Refining a nanobody against a bacterial DUF1902 protein

Our target is a bacterial DUF1902 domain-containing protein: MMKIRVLVKDKDNNIIYYEDFFIKDRSQINEVSSKVSDKIIELESKYPYPDYEIDQNVSFENQNNKSDL

We start from this 126-residue nanobody: QVQLVESGGGSVQAGGSLRLSCAASGNTRSIKAVGWFRQAPGKEREGVAALITSSGSTYYADSVKGRFTVSLDNAKNTVYLQMNSLKPEDTALYYCAAALWATDDEDPLYIVYAYWGQGTQVTVSA

Modelled complex:
């Protein structure tokens, strides 16, 4: 299971927002990519570059709800 | 934070060639992979070719190996898809996409892409 964390960071590199998305198998990639892209459009409106930076972290887990940063 | 603009689509006869361009702007340093995807009417979007920016490694769908080449011009922040020996089944809307995360240990055709271009149409006549 792939976990995708979408992050917003401020100029001091503090994470001020995050949201996690999950892909259990490859058939979900198109659906999740669309959800991630839509979320990023929303976040850019609220947290404009260069004051904020949007980033993405990915981890692979078997049933662990712990997230990587 | 990243804008992608495709160009170079058009109509061509089978066996012909086209070169697609994807110009990137904005926070281009954040881009870790660039991928080309395509969607034909009534079909799901599929990965075609991708490039990991840190290593220059390239990846291709089996259906296009040996015919398509992805490349990067760092000076122009532009990624190209050279499409040779085109077939009618290559007809689709082609999208450029940028990922904010990639690794050489995962096939970038099967990762999440954060930014997408508008698409450019490629039509291949028999």
């Amino acid at each position: 299971m792939m976990k995708i964390r979408v992050l917003v960071k401020d100029k001091d590199n503090n994470i001020i927002y995050y949201e996690d998305f999950f892909i259990k198998d490859r058939s979900q990639i198109n659906e999740v990519s669309s959800k991630v892209s839509d979320k990023i459009i929303e976040l850019e409106s609220k947290y404009p570059y260069p004051d904020y930076e949007i980033d993405q972290n990915v981890s692979f887990e078997n049933q662990n709800n712990k997230s990587d940063l | 934070q990243v804008q992608l603009v495709e160009s170079g689509g058009g109509s061509v006869q089978a066996g012909g060639s086209l070169r697609l361009s994807c110009a990137a702007s904005g926070n281009t340093r954040s881009i870790k992979a660039v991928g080309w995807f395509r969607q034909a009417p009534g079909k799901e979007r599929e990965g075609v070719a991708a490039l990991i920016t840190s290593s220059g490694s390239t990846y291709y769908a089996d259906s296009v190996k040996g015919r398509f080449t992805v490349s990067l011009d760092n000076a122009k922040n532009t990624v190209y898809l050279q499409m040779n020996s085109l077939k009618p089944e290559d007809t689709a809307l082609y999208y450029c996409a940028a990922a904010l995360w990639a690794t050489d240990d995962e096939d970038p055709l099967y990762i999440v892409y954060a930014y997408w271009g508008q698409g450019t149409q490629v039509t291949v006549s028999a």

Residues are numbered sequentially along each chain, with no antibody scheme. The site spans a helical face of the target, from R26 to E44, and neighbouring strands that carry I4 and the stretch from E53 to F60. The binder meets it mostly through CDR3, helped by N27 in CDR1 and the framework residues Q1 and R45. Every structure and every shift in binding here is computed, and none has been checked by measurement.

Variant 1. We begin with Y110F, in CDR3, where the tyrosine rests against target R26. The prediction is binding probably indistinguishable from the starting design, so Y110 stays. Phenylalanine keeps the R26 contact, which suggests the hydroxyl adds little.

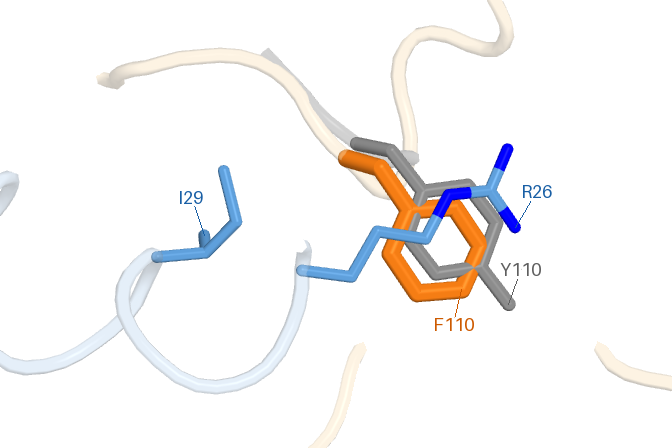
Y110F beside target R26 and I29, with the old side chain gray, the new one orange and target residues blue. The close-ups each come from a single predicted structure, whose polar contacts are dashed; only those that persist from model to model count as bonds in the text.

Variant 2. N27, in CDR1, lies against target Y49 and hydrogen-bonds to target E53. If we introduce N27D, we see looser predicted binding. Aspartate still reaches Y49, but the hydrogen bond gives way to two negative charges close together, a likely source of repulsion. Binder Q1 and L100 also each lose a contact.

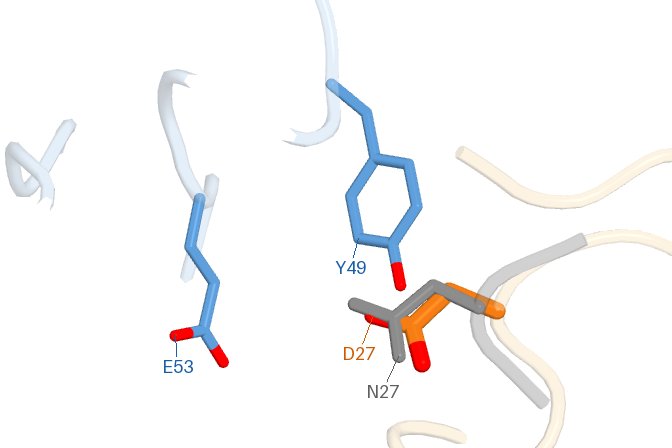
N27D with target Y49 and E53.

Variant 3. P108Y replaces a CDR3 proline that has no consistent contact with the target. Predicted affinity stands far below that of the best design so far. The tyrosine finds no partner either. Elsewhere, binder Y110 gains target M2, but E106 leaves target F60 and R45 loses its backbone hydrogen bond to target N30. The proline may hold the loop in shape.

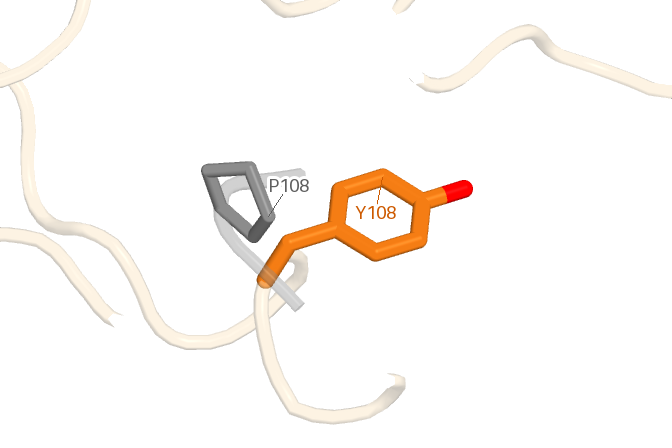
P108Y, with no target residue near enough to draw.

Variant 4. S30A changes a CDR1 serine that only grazes target E53. Here's the takeaway: modelled binding holds steady, and we keep the serine. Alanine grazes E53 too, so the hydroxyl seems dispensable.

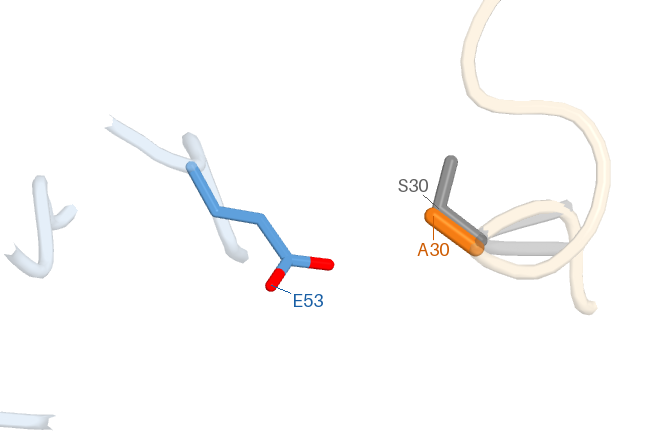
S30A with target E53.

Variant 5. Next is Y113W, at a CDR3 tyrosine that brushes target S33 and S37. This one is flagged as probably much looser than the best design so far. Tryptophan brushes only S37. Binder D107 gains a salt bridge to target R26 and Y110 reaches target M2, while the bond from R45 to target N30 disappears. Those distant effects suggest the loop settles differently.

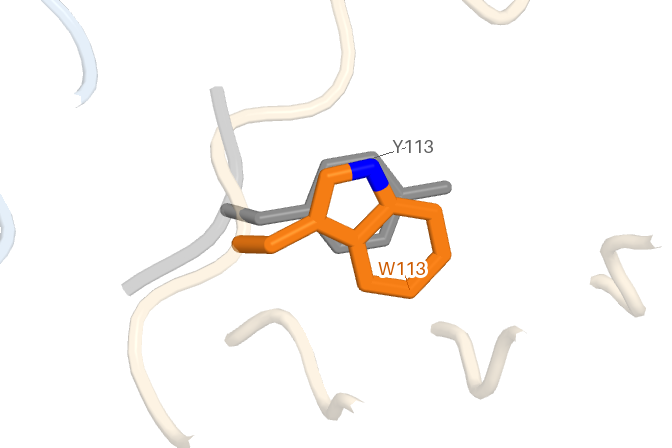
Y113W, with no target residue near enough to draw.

Variant 6. Y113F takes just the hydroxyl off that same lightly touching tyrosine. If we introduce it, we expect much looser binding. Phenylalanine has no lasting target contact. The same distant shifts recur, and Y110 also meets target F60. Since both a larger and a smaller ring fare badly, tyrosine itself may support the loop, though its target contacts don't show how.

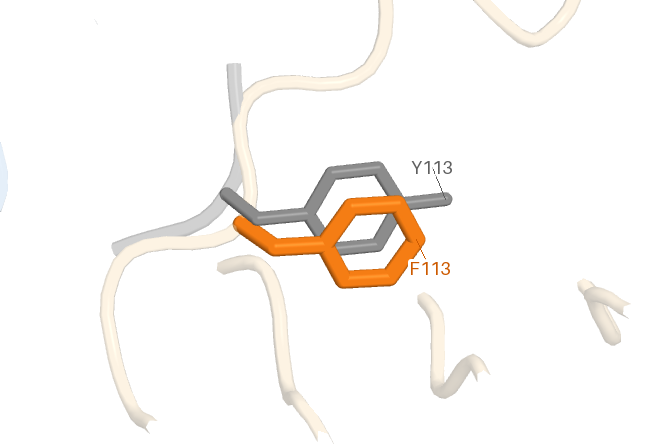
Y113F, with no target residue near enough to draw.

Variant 7. E106L changes a CDR3 glutamate lying against target F60. Computed affinity rises above that of the best design so far, and we carry L106 forward. Leucine only skims target M2 and F60, so added contact doesn't explain the gain. More plausibly, it helps to remove a charge from beside these hydrophobic side chains.

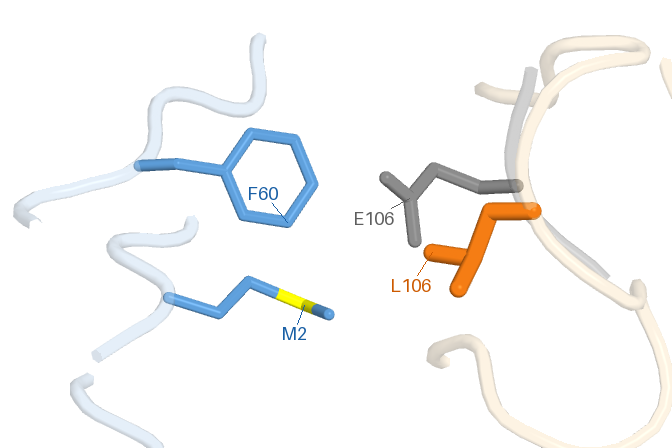
E106L with target M2 and F60.

Variant 8. Y115, in CDR3, sits against target I40 and E44 and hydrogen-bonds to the latter. The takeaway for Y115R is that predicted binding deteriorates sharply. Arginine makes a salt bridge with target E44 but gives up I40, and binder L100 loses target I54. An exposed charge pair apparently cannot replace a ring against a hydrophobic surface.

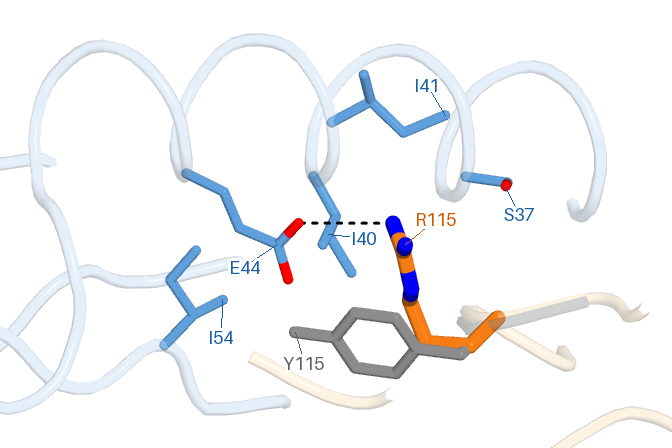
Y115R with target S37, I40, I41, E44 and I54.

Variant 9. L106V shortens the leucine that skims target M2 and F60. We flag it as probably indistinguishable from the best design so far in the model, and leucine stays. Valine nestles against F60, consistent with a position content with either nonpolar side chain.

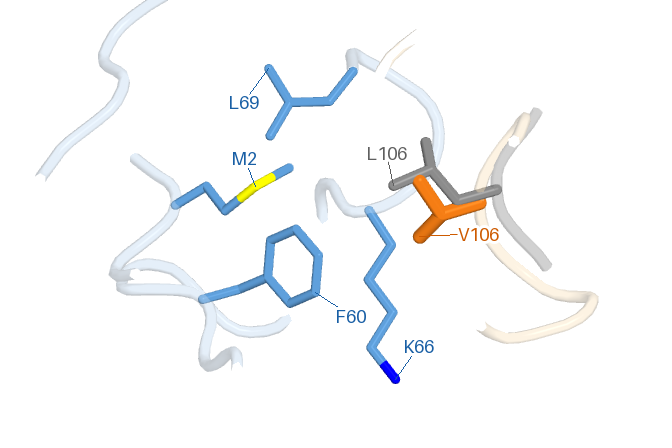
L106V with target M2, F60, K66 and L69.

Variant 10. V112, in CDR3, fits against target I4, S33 and V36. With V112Q, what we see is looser modelled binding. The nanobody takes a different pose, with glutamine against target N30, S33 and S34 and a backbone hydrogen bond to S33. A longer, polar side chain probably doesn't suit the hydrophobic patch of I4 and V36.

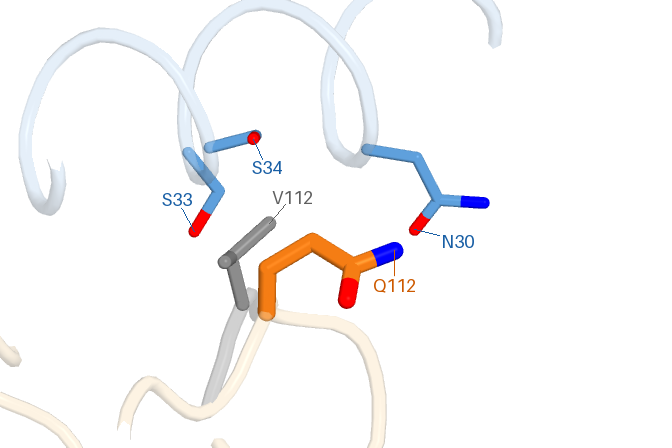
V112Q with target N30, S33 and S34, the old binder laid onto the new pose.

Variant 11. W101V replaces a CDR3 tryptophan stretched across target Q56, V58 and F60. Predicted affinity stands level with the best design so far, which keeps its tryptophan. Valine holds Q56 and V58 but loses F60. Binder L100 and V112 gain backbone hydrogen bonds to Q56, and L106 reaches V58, while A114 loses its bond to target S37. These gains and losses may cancel.

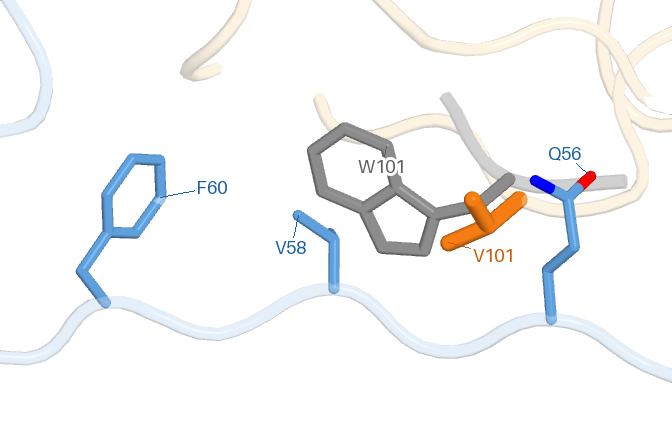
W101V with target Q56, V58 and F60.

Variant 12. Y110Q returns us to a tyrosine that now touches both target R26 and I29. The takeaway here is that computed binding deteriorates. Glutamine keeps I29 but loses R26, perhaps because it lacks a broad, flat face for the arginine to lie on.

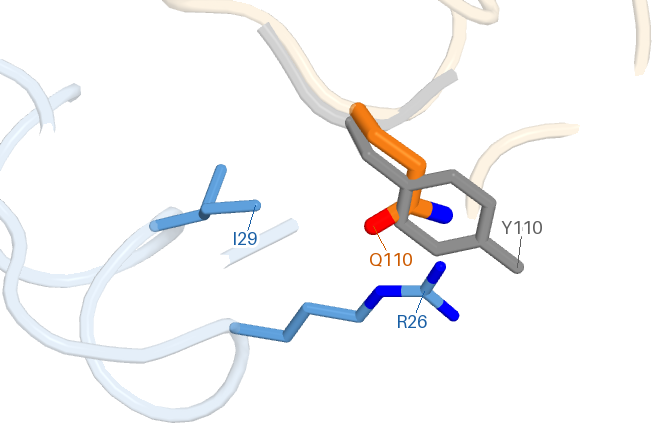
Y110Q with target R26 and I29.

Variant 13. I111T changes a CDR3 isoleucine in glancing contact with target I29 and S33. It is predicted to be about as tight as the best design so far, and isoleucine stays. Threonine just reaches I29. Again binder L100 and V112 gain backbone bonds to target Q56 as A114 loses S37, and W101 adds target N57. This side chain seems peripheral.

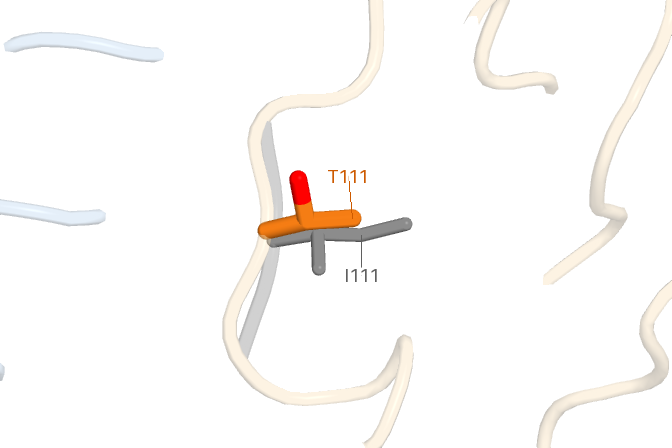
I111T, with no target residue near enough to draw.

Variant 14. Y110E puts a negative charge where the ring meets target R26 and I29. If we introduce it, we expect looser binding. Glutamate touches only I29 and forms no salt bridge with R26, so offering the opposite charge does not appear to make up for the ring.

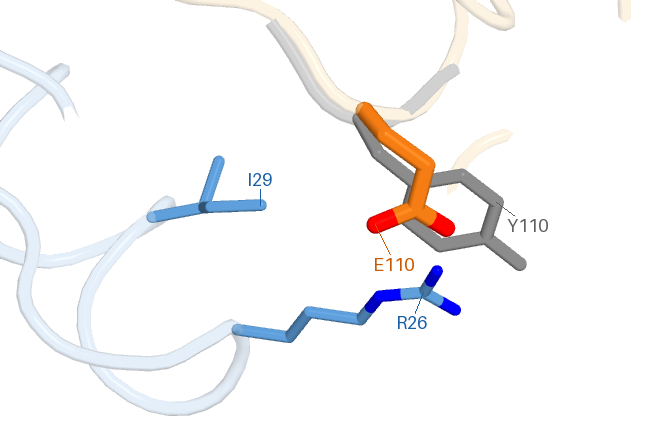
Y110E with target R26 and I29.

Variant 15. A114D changes a CDR3 alanine whose backbone hydrogen-bonds to target S37. Predicted affinity falls far below that of the best design so far. The model cannot place this variant reliably, so we have no new contacts to read. Possibly a larger, charged group has no room near target V36 and I40.

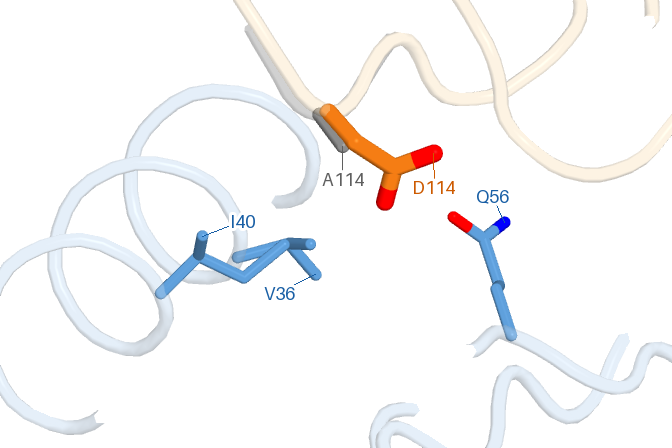
A114D with target V36, I40 and Q56, the variant laid onto the earlier design's pose.

Variant 16. Y110V puts a small, branched side chain in place of the ring against target R26 and I29. The takeaway is that modelled binding weakens. Valine touches both residues, and binder Y113 gains a backbone hydrogen bond to target S37, so the contacts alone don't explain the drop. Only phenylalanine has matched tyrosine here, which points to the aromatic ring.

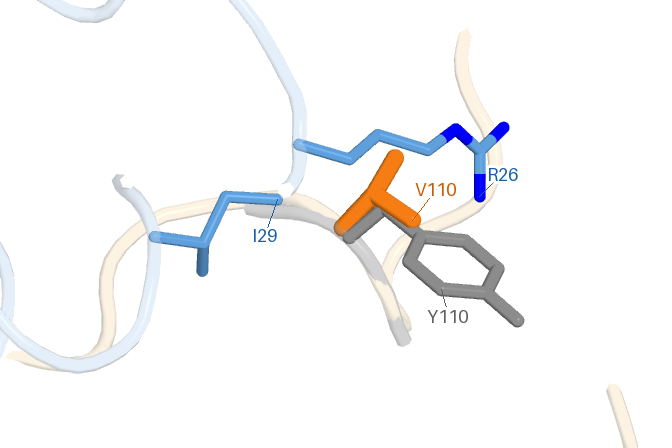
Y110V with target R26 and I29.

Variant 17. Y115F removes the hydroxyl from the tyrosine that lies against target I40 and hydrogen-bonds to target E44. We flag it as probably tighter than the best design so far, and the prediction earns F115 its place. The ring keeps I40 and lets go of target E44. Binder Q1 loses some contacts, while the binder's own framework E44 gains a hydrogen bond to target N30. Taken with the arginine variant, this suggests that covering I40 matters more than bonding to the target's glutamate.

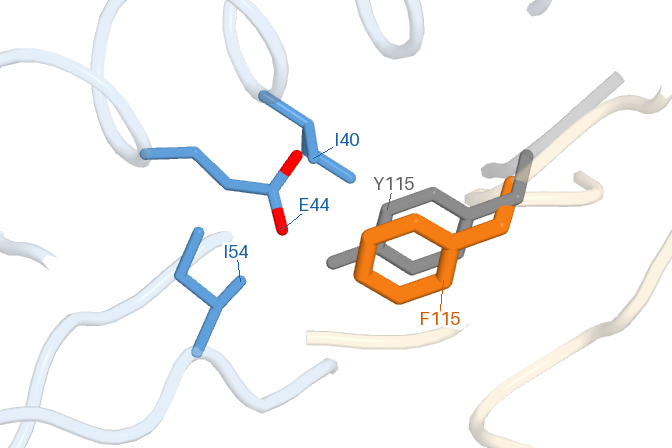
Y115F with target I40, E44 and I54.

The best design overall carries E106L and Y115F, and is predicted to bind better than the start, with a confidently modelled interface: QVQLVESGGGSVQAGGSLRLSCAASGNTRSIKAVGWFRQAPGKEREGVAALITSSGSTYYADSVKGRFTVSLDNAKNTVYLQMNSLKPEDTALYYCAAALWATDDLDPLYIVYAFWGQGTQVTVSA

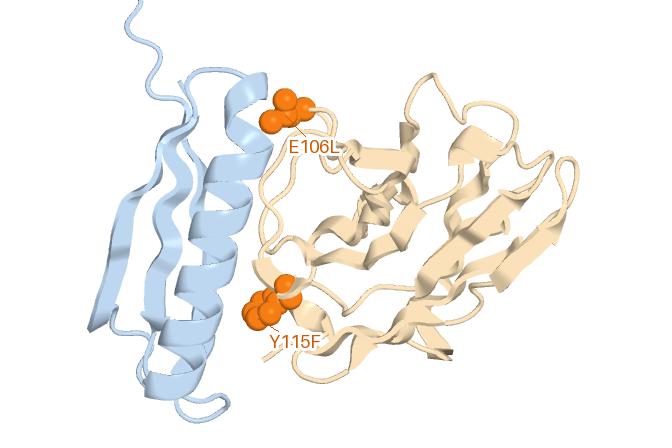
The final complex, with the target pale blue, the binder pale orange and the side chains that differ from the start as orange spheres.

So what does this target want? The predictions favor a largely nonpolar CDR3 face: phenylalanine at 115 against target I40, valine at 112 against I4 and V36, leucine or valine at 106 near F60, and an aromatic ring at 110 against R26. Binder L100, never varied, lies along target I54 to Q56, and position 101 beside it accepts tryptophan or valine. At the edges, they favor neutral N27 facing target E53, and the design retains framework hydrogen bonds to target N30, E44 and I54. Binder positions 30 and 111 tolerate the modest changes tried.

They also favor keeping P108, Y113 and A114, whose side chains may matter for loop shape or fit despite little direct contact. What they disfavor is a negative charge at 27, 106 or 114, glutamine at 112, arginine at 115, and giving up the ring at 110.